# Antibody interface changes against a Peptoniphilus thioredoxin

The target is a thiol-disulfide isomerase and thioredoxin from Peptoniphilus.

Target sequence: MRNLQKIESFILENKYVLLYFGTETCSVCHGLKPQVQKLLSEYPMIKEKFIWVDDISEIRGQFQLFTFPVLIMYVEGKEFFRMARFVPIVELKEKLDRIMELSN

Starting antibody Fv (heavy chain HC and light chain LC, each numbered sequentially): VH: QVQLLESGGKLVKPGGSLRLSCAASGFTFSDYPMIWIRQAPGKGLEWISYIEPLGGLKIYADSLMGRFTISRDNAKNSLYLQMNSLRTEDTAVYYCARFGLIKSGPGNIAFAYDHWGQGTLVTVSS VL: DIVMTQSPLSLPVTPGEPASISCRSSQSLQTFLGKQLLEWYLQKPGQSPQLLIYLASNRYSGVPDRFSGSGSGTDFTLKISRVEAEDAGVYYCMQGLSQKSTFGGGTKVEIK

Predicted complex (target, then binder):
């Protein structure tokens, strides 16, 4: 299965999906990842996937990735929000809490 | 009010160099990717270069053959295009544009060139 | 690169009549989740381009509802239900799927 098709299936097969995009050379991406992982441990219903993207990749166009890191939240296959470059954990938590609140 | 203003266009001879500027105001410049697009006289639009918000990733049209360099100074809210080894086919109006995120609900989130400058004319002629 | 082909090249229109512009891409502009990464821009005489339509069919803020976009995959259409004098200009489609955006060749709409 190609990587793009695998990501597509992941988004469509899970109700709540958070994708985290970064690049190998992005030090902010590497530093932010463990903070996002820690936050997401509070949300076991959210399925996450961390994706490192090459400079030339079909994934960049498919997801419209123009800077890094990028976090994209999907609910039932639809993009609800994205955050890019600077991702304050408090703001991310607030957005996730609002989605969980509206789903209940 | 979002405003973009290009400057620096003038007549230059083939082989010469020129630096274009784009002054931004009315928005947080460092939050947005920026683009240069050109239009030769009587011709269509040609995307030529992209720079991410913090200046790391830069992408160029193959037609430039490495002759142009995009840069930005976020402290001065300014975008630049350094043009070297100019050719007659580089004659065009050069536009800067903001690559903005547009949202109208779940599933309707996209990027587009939502604001353009007025353009600056570069003429390359003997 | 993704090639964008527009037709017609020139479209003279009487005020109040409809207009239709075609745009075709050399490959599908549909993302795996169904977004159509196709945009329409208008360049009025003496002006810089302005955004009209994004995601193939969504009108940008302030764009009159006489403009409508449609299509998917490789075939897209912009329609103006009743052309007005201020609609004169060159219309460009653009694909946003590639990191290197490409524009169609343009369609000049002239008011007769």

Every structure and binding outcome here is a computational prediction, not a measurement.

## CDR-H3, CDR-L1 and CDR-H1

Q: HC Pro106 rests on target Phe80, and LC Leu33 on target Ile11, Leu12 and Tyr74. Does HC P106D + LC L33Y affect binding relative to the parent sequence, the best design so far?

A: It seems to: predicted binding weakens greatly. The mutant has no reliable modelled pose. Charge beside Phe80 or extra bulk in the hydrophobic patch could be responsible.

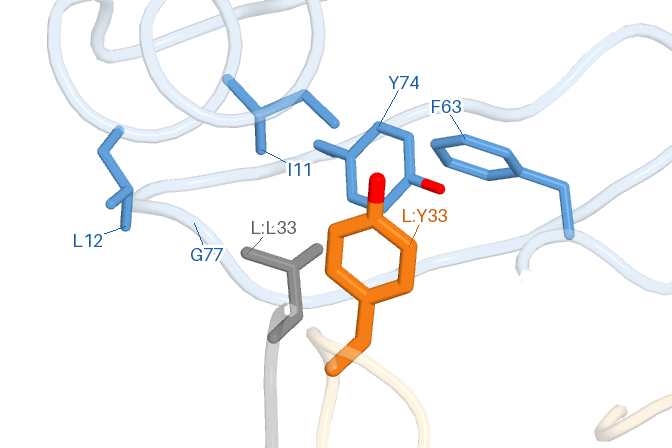
LC L33Y near target Ile11, Leu12 and Tyr74, with the old side chain gray, the new one orange and target residues blue. In every panel, a dashed line is a polar contact in that particular model; some don't hold up in repeat predictions, and the text doesn't count them.

Q: HC Pro33, in CDR-H1, only grazes target Phe66. Does HC P33L improve or worsen binding?

A: It improves predicted binding and joins the parent sequence. Leucine packs against Phe66, probably filling space that proline left open. HC Glu52 gains packing on target Thr67 as HC Pro53 loses it, and hydrogen bonds from HC Ser30 and Tyr50 disappear.

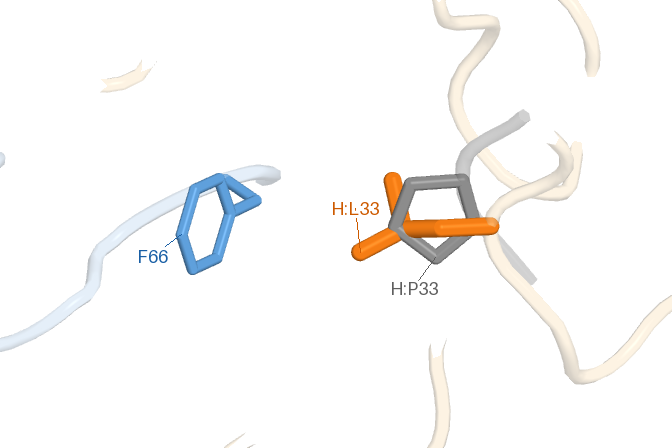
HC P33L beside target Phe66.

Q: LC Leu37 lies against target Gln64. Is LC L37M favourable or unfavourable?

A: Unfavourable for predicted binding. Methionine still meets Gln64 and HC Pro53 regains target Thr67, but HC Tyr50 leaves target Phe66 and HC Glu52 leaves Thr67. The flexible side chain may let the antibody sit differently.

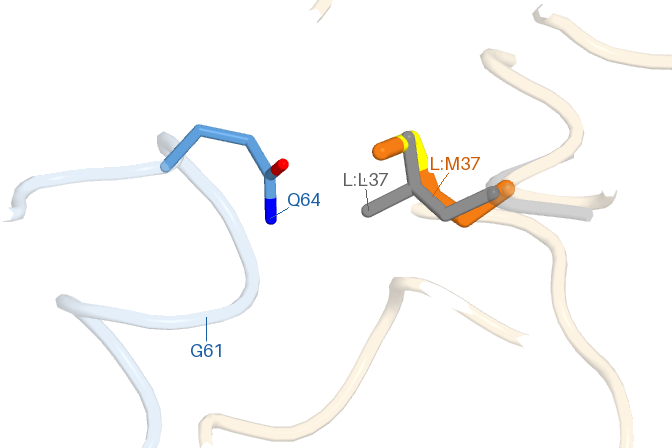
LC L37M beside target Gly61 and Gln64.

## The light chain at the target's helices

Q: LC Phe32 contacts target Leu4, Glu8, Ile11, Gln62 and Phe63. LC Leu97 skims target Gly61 and Gln62, and LC Gln99 packs against target Arg60. Would LC F32Y + L97Q + Q99M make the complex more or less stable?

A: Far less stable, by prediction. Tyr32 gains target Met1 and Gln5 but loses Ile11 and Phe63, perhaps because its hydroxyl resists burial. Gln97 remains peripheral and Met99 adds target Phe66. No single replacement can be blamed.

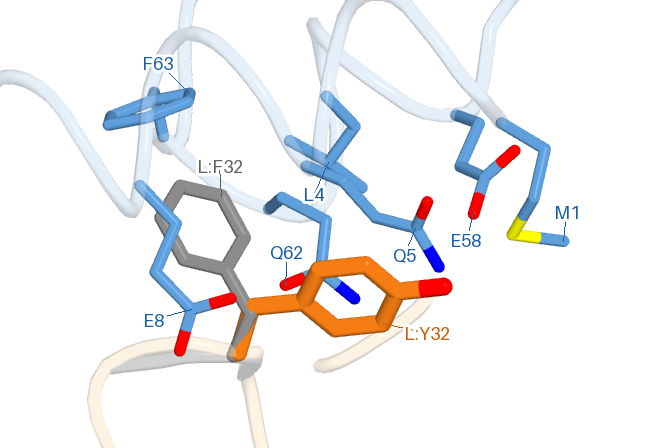
LC F32Y among target Met1, Leu4, Gln5, Glu8 and Phe63.

Q: LC Phe32 and Leu33 together cover target Leu4, Ile11, Leu12, Phe63 and Tyr74. How would the affinity of LC F32D + L33Q compare with the parent's?

A: Predicted affinity is much lower, and no convincing pose emerges. Polar groups probably suit this oily surface poorly, and aspartate could also repel target Glu8.

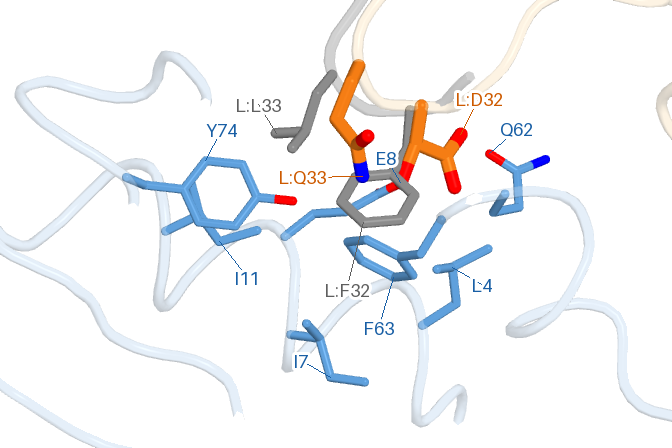
LC F32D + L33Q near target Leu4, Glu8, Ile11 and Tyr74.

## CDR-H2 and contacts across the interface

Q: HC Glu52 hydrogen-bonds to target Thr67 and forms a salt bridge with target Arg85. HC Ala110 brushes target Gln64, and LC Thr31 meets target Gln62. Does HC E52Q + HC A110Q + LC T31Y affect binding?

A: Apparently so: computed binding weakens sharply. The mutant cannot be placed with confidence. Losing the charge near Arg85 may matter, as may crowding by the two enlarged side chains.

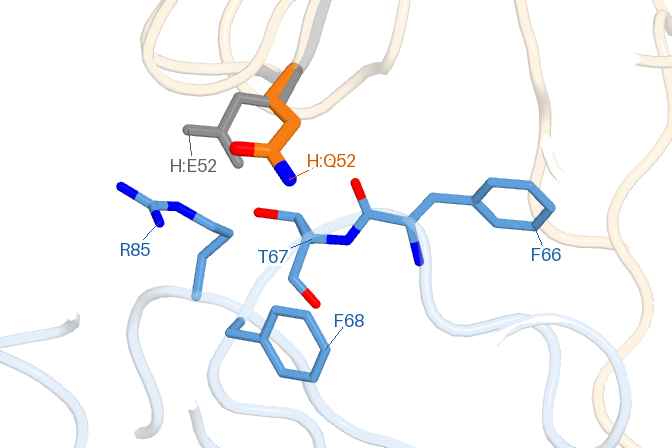
HC E52Q, laid onto the parent's pose, near target Thr67 and Arg85.

Q: HC Glu52 links target Thr67 and Arg85, while HC Leu54 leans on Arg85. Is binding better or worse with HC E52D + L54D?

A: Better in the prediction, and both replacements are carried forward. Asp52 keeps the Thr67 hydrogen bond and packing, while Asp54 takes over the salt bridge. Giving each target residue its own partner may help.

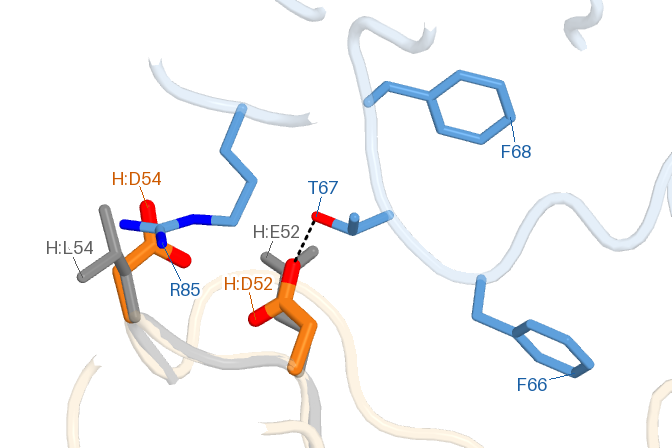
HC E52D + L54D beside target Thr67 and Arg85.

Q: LC Phe32 contacts target Leu4, Glu8, Gln62 and Phe63. LC Gln99 touches target Arg60 and hydrogen-bonds to the backbone of target Leu65. Is LC F32R + Q99N favourable for binding?

A: It is predicted to be unfavourable. Arg32 forms a salt bridge with Glu8 but loses packing on Gln62 and Phe63. Asn99 gives up both contacts and only brushes target Phe66. The new ion pair apparently cannot repay these losses.

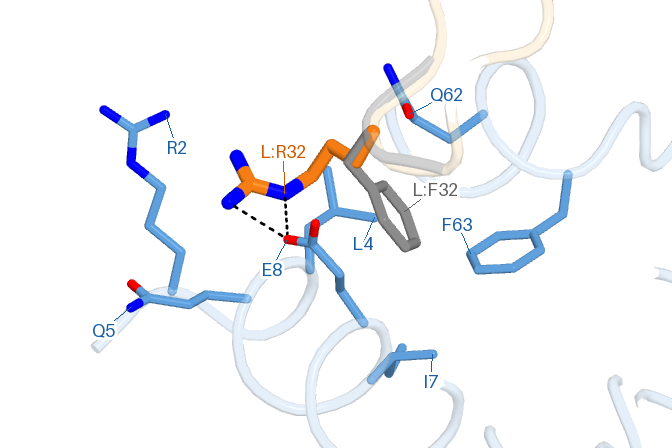
LC F32R near target Leu4, Glu8, Gln62 and Phe63.

## CDR-H3 and CDR-L3 around target Phe66

Q: HC Phe99 sits against target Phe66, and HC Ile109 against Glu79 and Phe80 on a target strand. Would HC F99Y + I109Y stabilise or destabilise the complex?

A: The modelled complex is less stable. Tyr99 retains Phe66, while Tyr109 moves to target Phe81 and Arg82. Contacts with target Arg85 increase, but HC Tyr50 loses Phe66 and HC Asp52 loses target Thr67. The added bulk may displace CDR-H2.

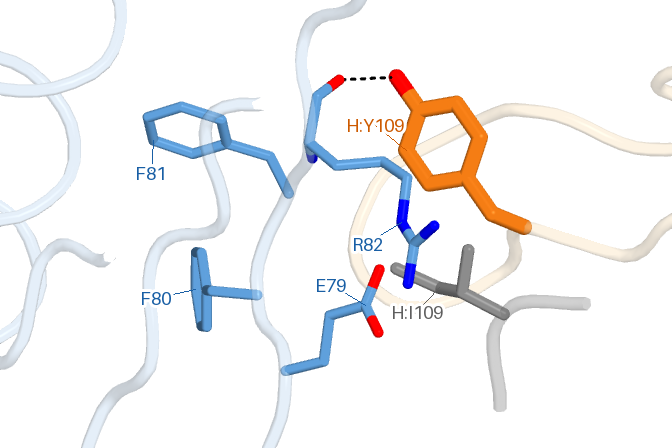
HC I109Y along target Glu79, Phe80, Phe81 and Arg82.

Q: HC Phe111 packs against target Gln64 and Phe66, and the LC Gly96 backbone hydrogen-bonds to Gln64. LC Gln99 contacts target Arg60 and Leu65. How would affinity compare with HC F111Y + LC G96L + LC Q99N?

A: Expected affinity is higher, and all three replacements enter the parent sequence. Their former contacts with Arg60, Gln64 and Leu65 go. Tyr111 and Asn99 pack against Phe66, Leu96 grazes it, and HC Tyr50 regains its hydrogen bond to that residue's backbone. Closer enclosure of Phe66 may explain the group's gain.

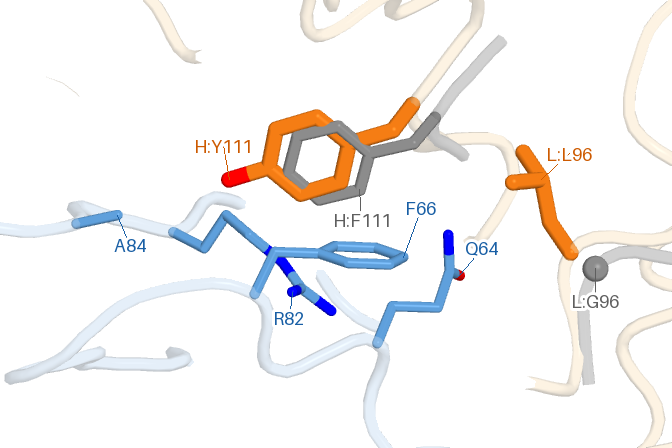
HC F111Y + LC G96L around target Gln64, Phe66 and Arg82.

## Side chains facing target Phe66, Arg85 and the helices

Q: HC Leu33 packs against target Phe66, and LC Phe32 against target Leu4, Glu8, Gln62 and Phe63. Does HC L33W + LC F32L change binding?

A: It seems to: predicted binding is far weaker. Trp33 packs on Phe66 and bonds to its backbone, but HC Tyr50 loses both those interactions and HC Asp52 loses its bond to target Thr67. Leu32 retains only Leu4 packing and a backbone hydrogen bond to Gln62.

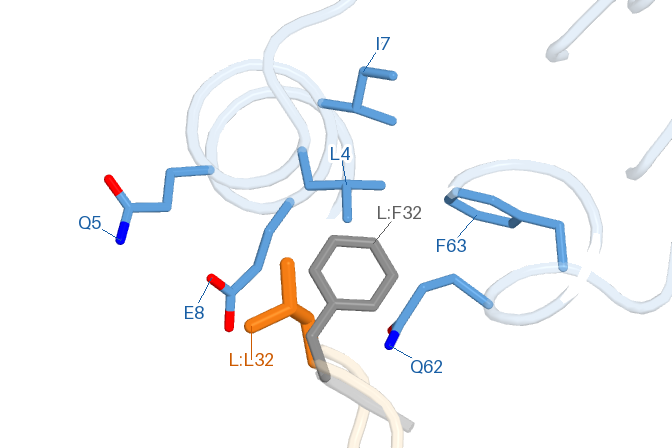
LC F32L among target Leu4, Glu8, Gln62 and Phe63.

Q: With LC Phe32 on those same helical residues, does LC F32L alone improve or worsen binding?

A: Neither; it looks neutral in the prediction, and the parent stays. Leucine again keeps Leu4 and the Gln62 bond, so a smaller hydrophobic side chain seems sufficient. This implicates HC Trp33 in the previous mutant's decline, probably through crowding of HC Tyr50.

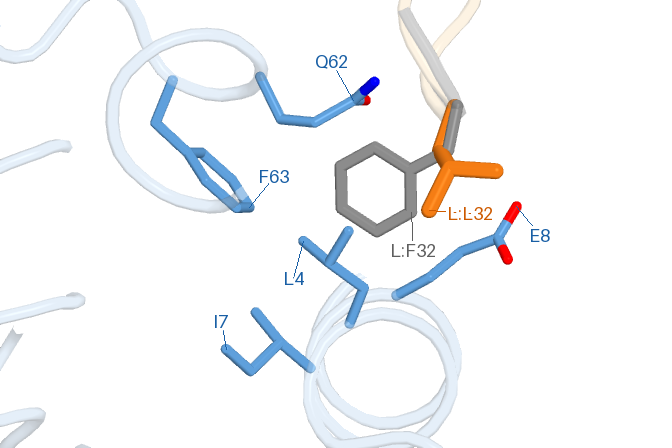
LC F32L beside target Leu4, Ile7, Gln62 and Phe63.

Q: HC Asp54 forms a salt bridge with target Arg85, and HC Phe99 contacts target Phe66. Is HC D54F + F99L favourable or unfavourable?

A: Neither; computed binding is about the same, so the parent is kept. Phe54 packs against Arg85 and Leu99 retains Phe66. HC Tyr111 adds target Gln64 and Arg82, and LC Leu96 settles onto Phe66. Extra packing may offset the lost salt bridge.

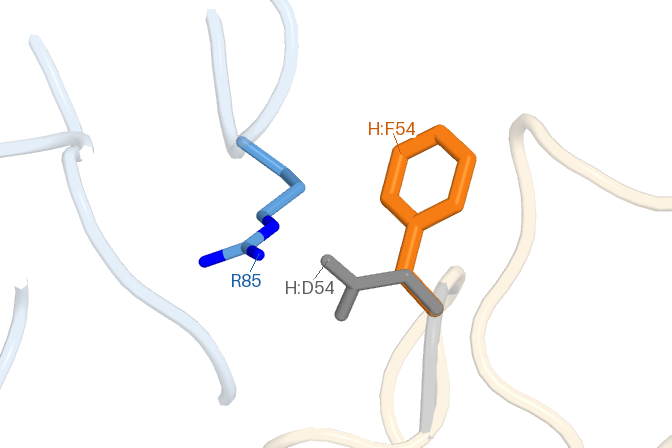
HC D54F beside target Arg85.

Q: HC Gly107 makes a backbone-to-backbone hydrogen bond with target Glu79, and LC Leu33 covers target Ile11, Leu12 and Tyr74. Would the complex be more or less stable with HC G107N + LC L33S?

A: Much less stable, as modelled. Asn107 loses the bond and Ser33 makes no lasting contact. The antibody shifts, gaining salt bridges to target Arg60 and Arg85 but losing contacts with target Phe66 and Thr67. Glycine's backbone freedom and leucine's hydrophobic reach may both matter.

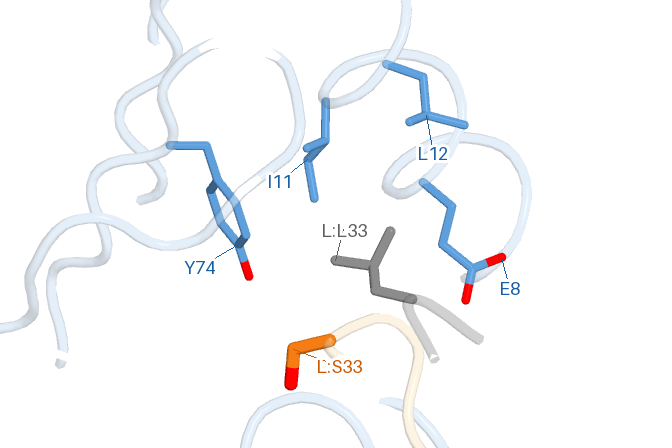
LC L33S near target Ile11, Leu12 and Tyr74.

Q: LC Thr31 rests on target Gln62, and LC Leu97 lightly touches target Gly61 and Gln62. How would LC T31H + L97A compare in affinity?

A: Far lower in predicted affinity. His31 adds a hydrogen bond to the Gln62 backbone, while Ala97 loses contact. LC Phe32 leaves target Leu4, LC Leu33 leaves target Ile11, and HC Tyr50 loses its bond to target Phe66. CDR-L1 may have been nudged off its hydrophobic seat.

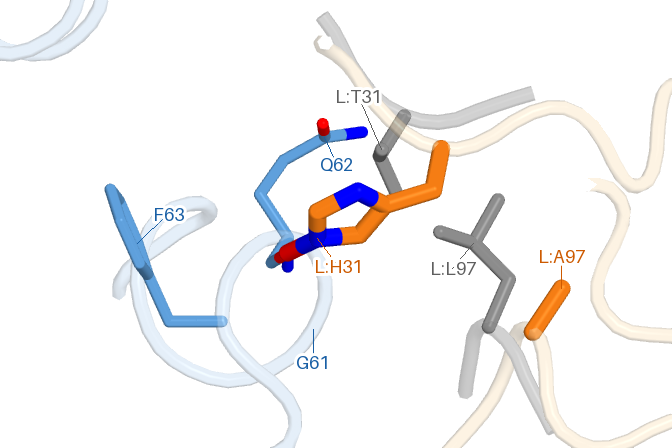
LC T31H + L97A beside target Gly61, Gln62 and Phe63.

Q: HC Tyr111 lies against target Phe66, and LC Leu33 against target Ile11, Leu12 and Tyr74. Does HC Y111F + LC L33F affect binding?

A: It appears to: predicted binding weakens. Phe111 adds target Gln64 and Arg82, while Phe33 trades Leu12 and Tyr74 for target Phe63. The ring may fit this patch less well than leucine, though the lost hydroxyl at HC position 111 could contribute.

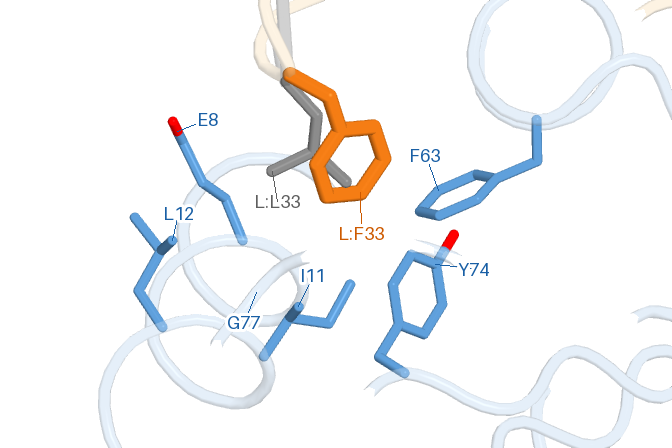
LC L33F among target Ile11, Leu12, Phe63 and Tyr74.

## The whole interface

The best design carries HC P33L + E52D + L54D + F111Y and LC G96L + Q99N. Its modelled interface is confident, and its predicted binding is far better than the starting antibody's.

Final sequence: VH: QVQLLESGGKLVKPGGSLRLSCAASGFTFSDYLMIWIRQAPGKGLEWISYIDPDGGLKIYADSLMGRFTISRDNAKNSLYLQMNSLRTEDTAVYYCARFGLIKSGPGNIAYAYDHWGQGTLVTVSS VL: DIVMTQSPLSLPVTPGEPASISCRSSQSLQTFLGKQLLEWYLQKPGQSPQLLIYLASNRYSGVPDRFSGSGSGTDFTLKISRVEAEDAGVYYCMQLLSNKSTFGGGTKVEIK

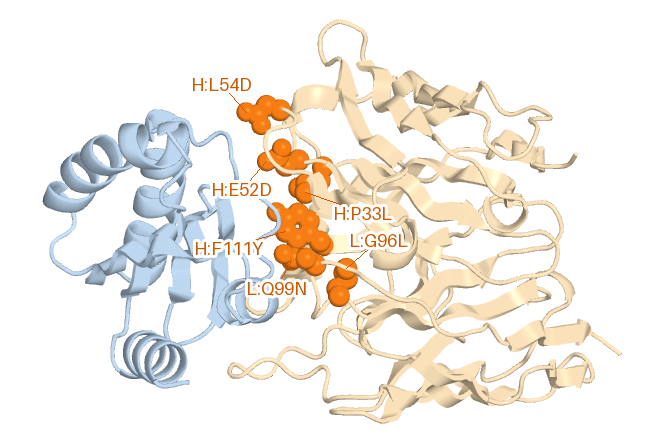
The final complex, with the target pale blue, the antibody pale orange and side chains differing from the start as orange spheres.

The predictions favour surrounding target Phe66 with HC Leu33, Tyr50, Phe99 and Tyr111, plus LC Asn99. Beside it, they favour HC Asp52 bonding to target Thr67 and HC Asp54 pairing with target Arg85, although phenylalanine at 54 is tolerated together with leucine at 99.

On the target's helices, they favour hydrophobic CDR-L1 side chains: phenylalanine or leucine at LC 32, and leucine at LC 33 and 37. Along the target strand at Glu79 and Phe80, they favour keeping HC Pro106, Gly107 and Ile109. Much of this evidence comes from combined replacements.

The predictions argue against polar or charged side chains at LC 32 and 33, extra bulk at LC 31 or 33, tryptophan at HC 33, and new polar bonds gained at the expense of existing packing.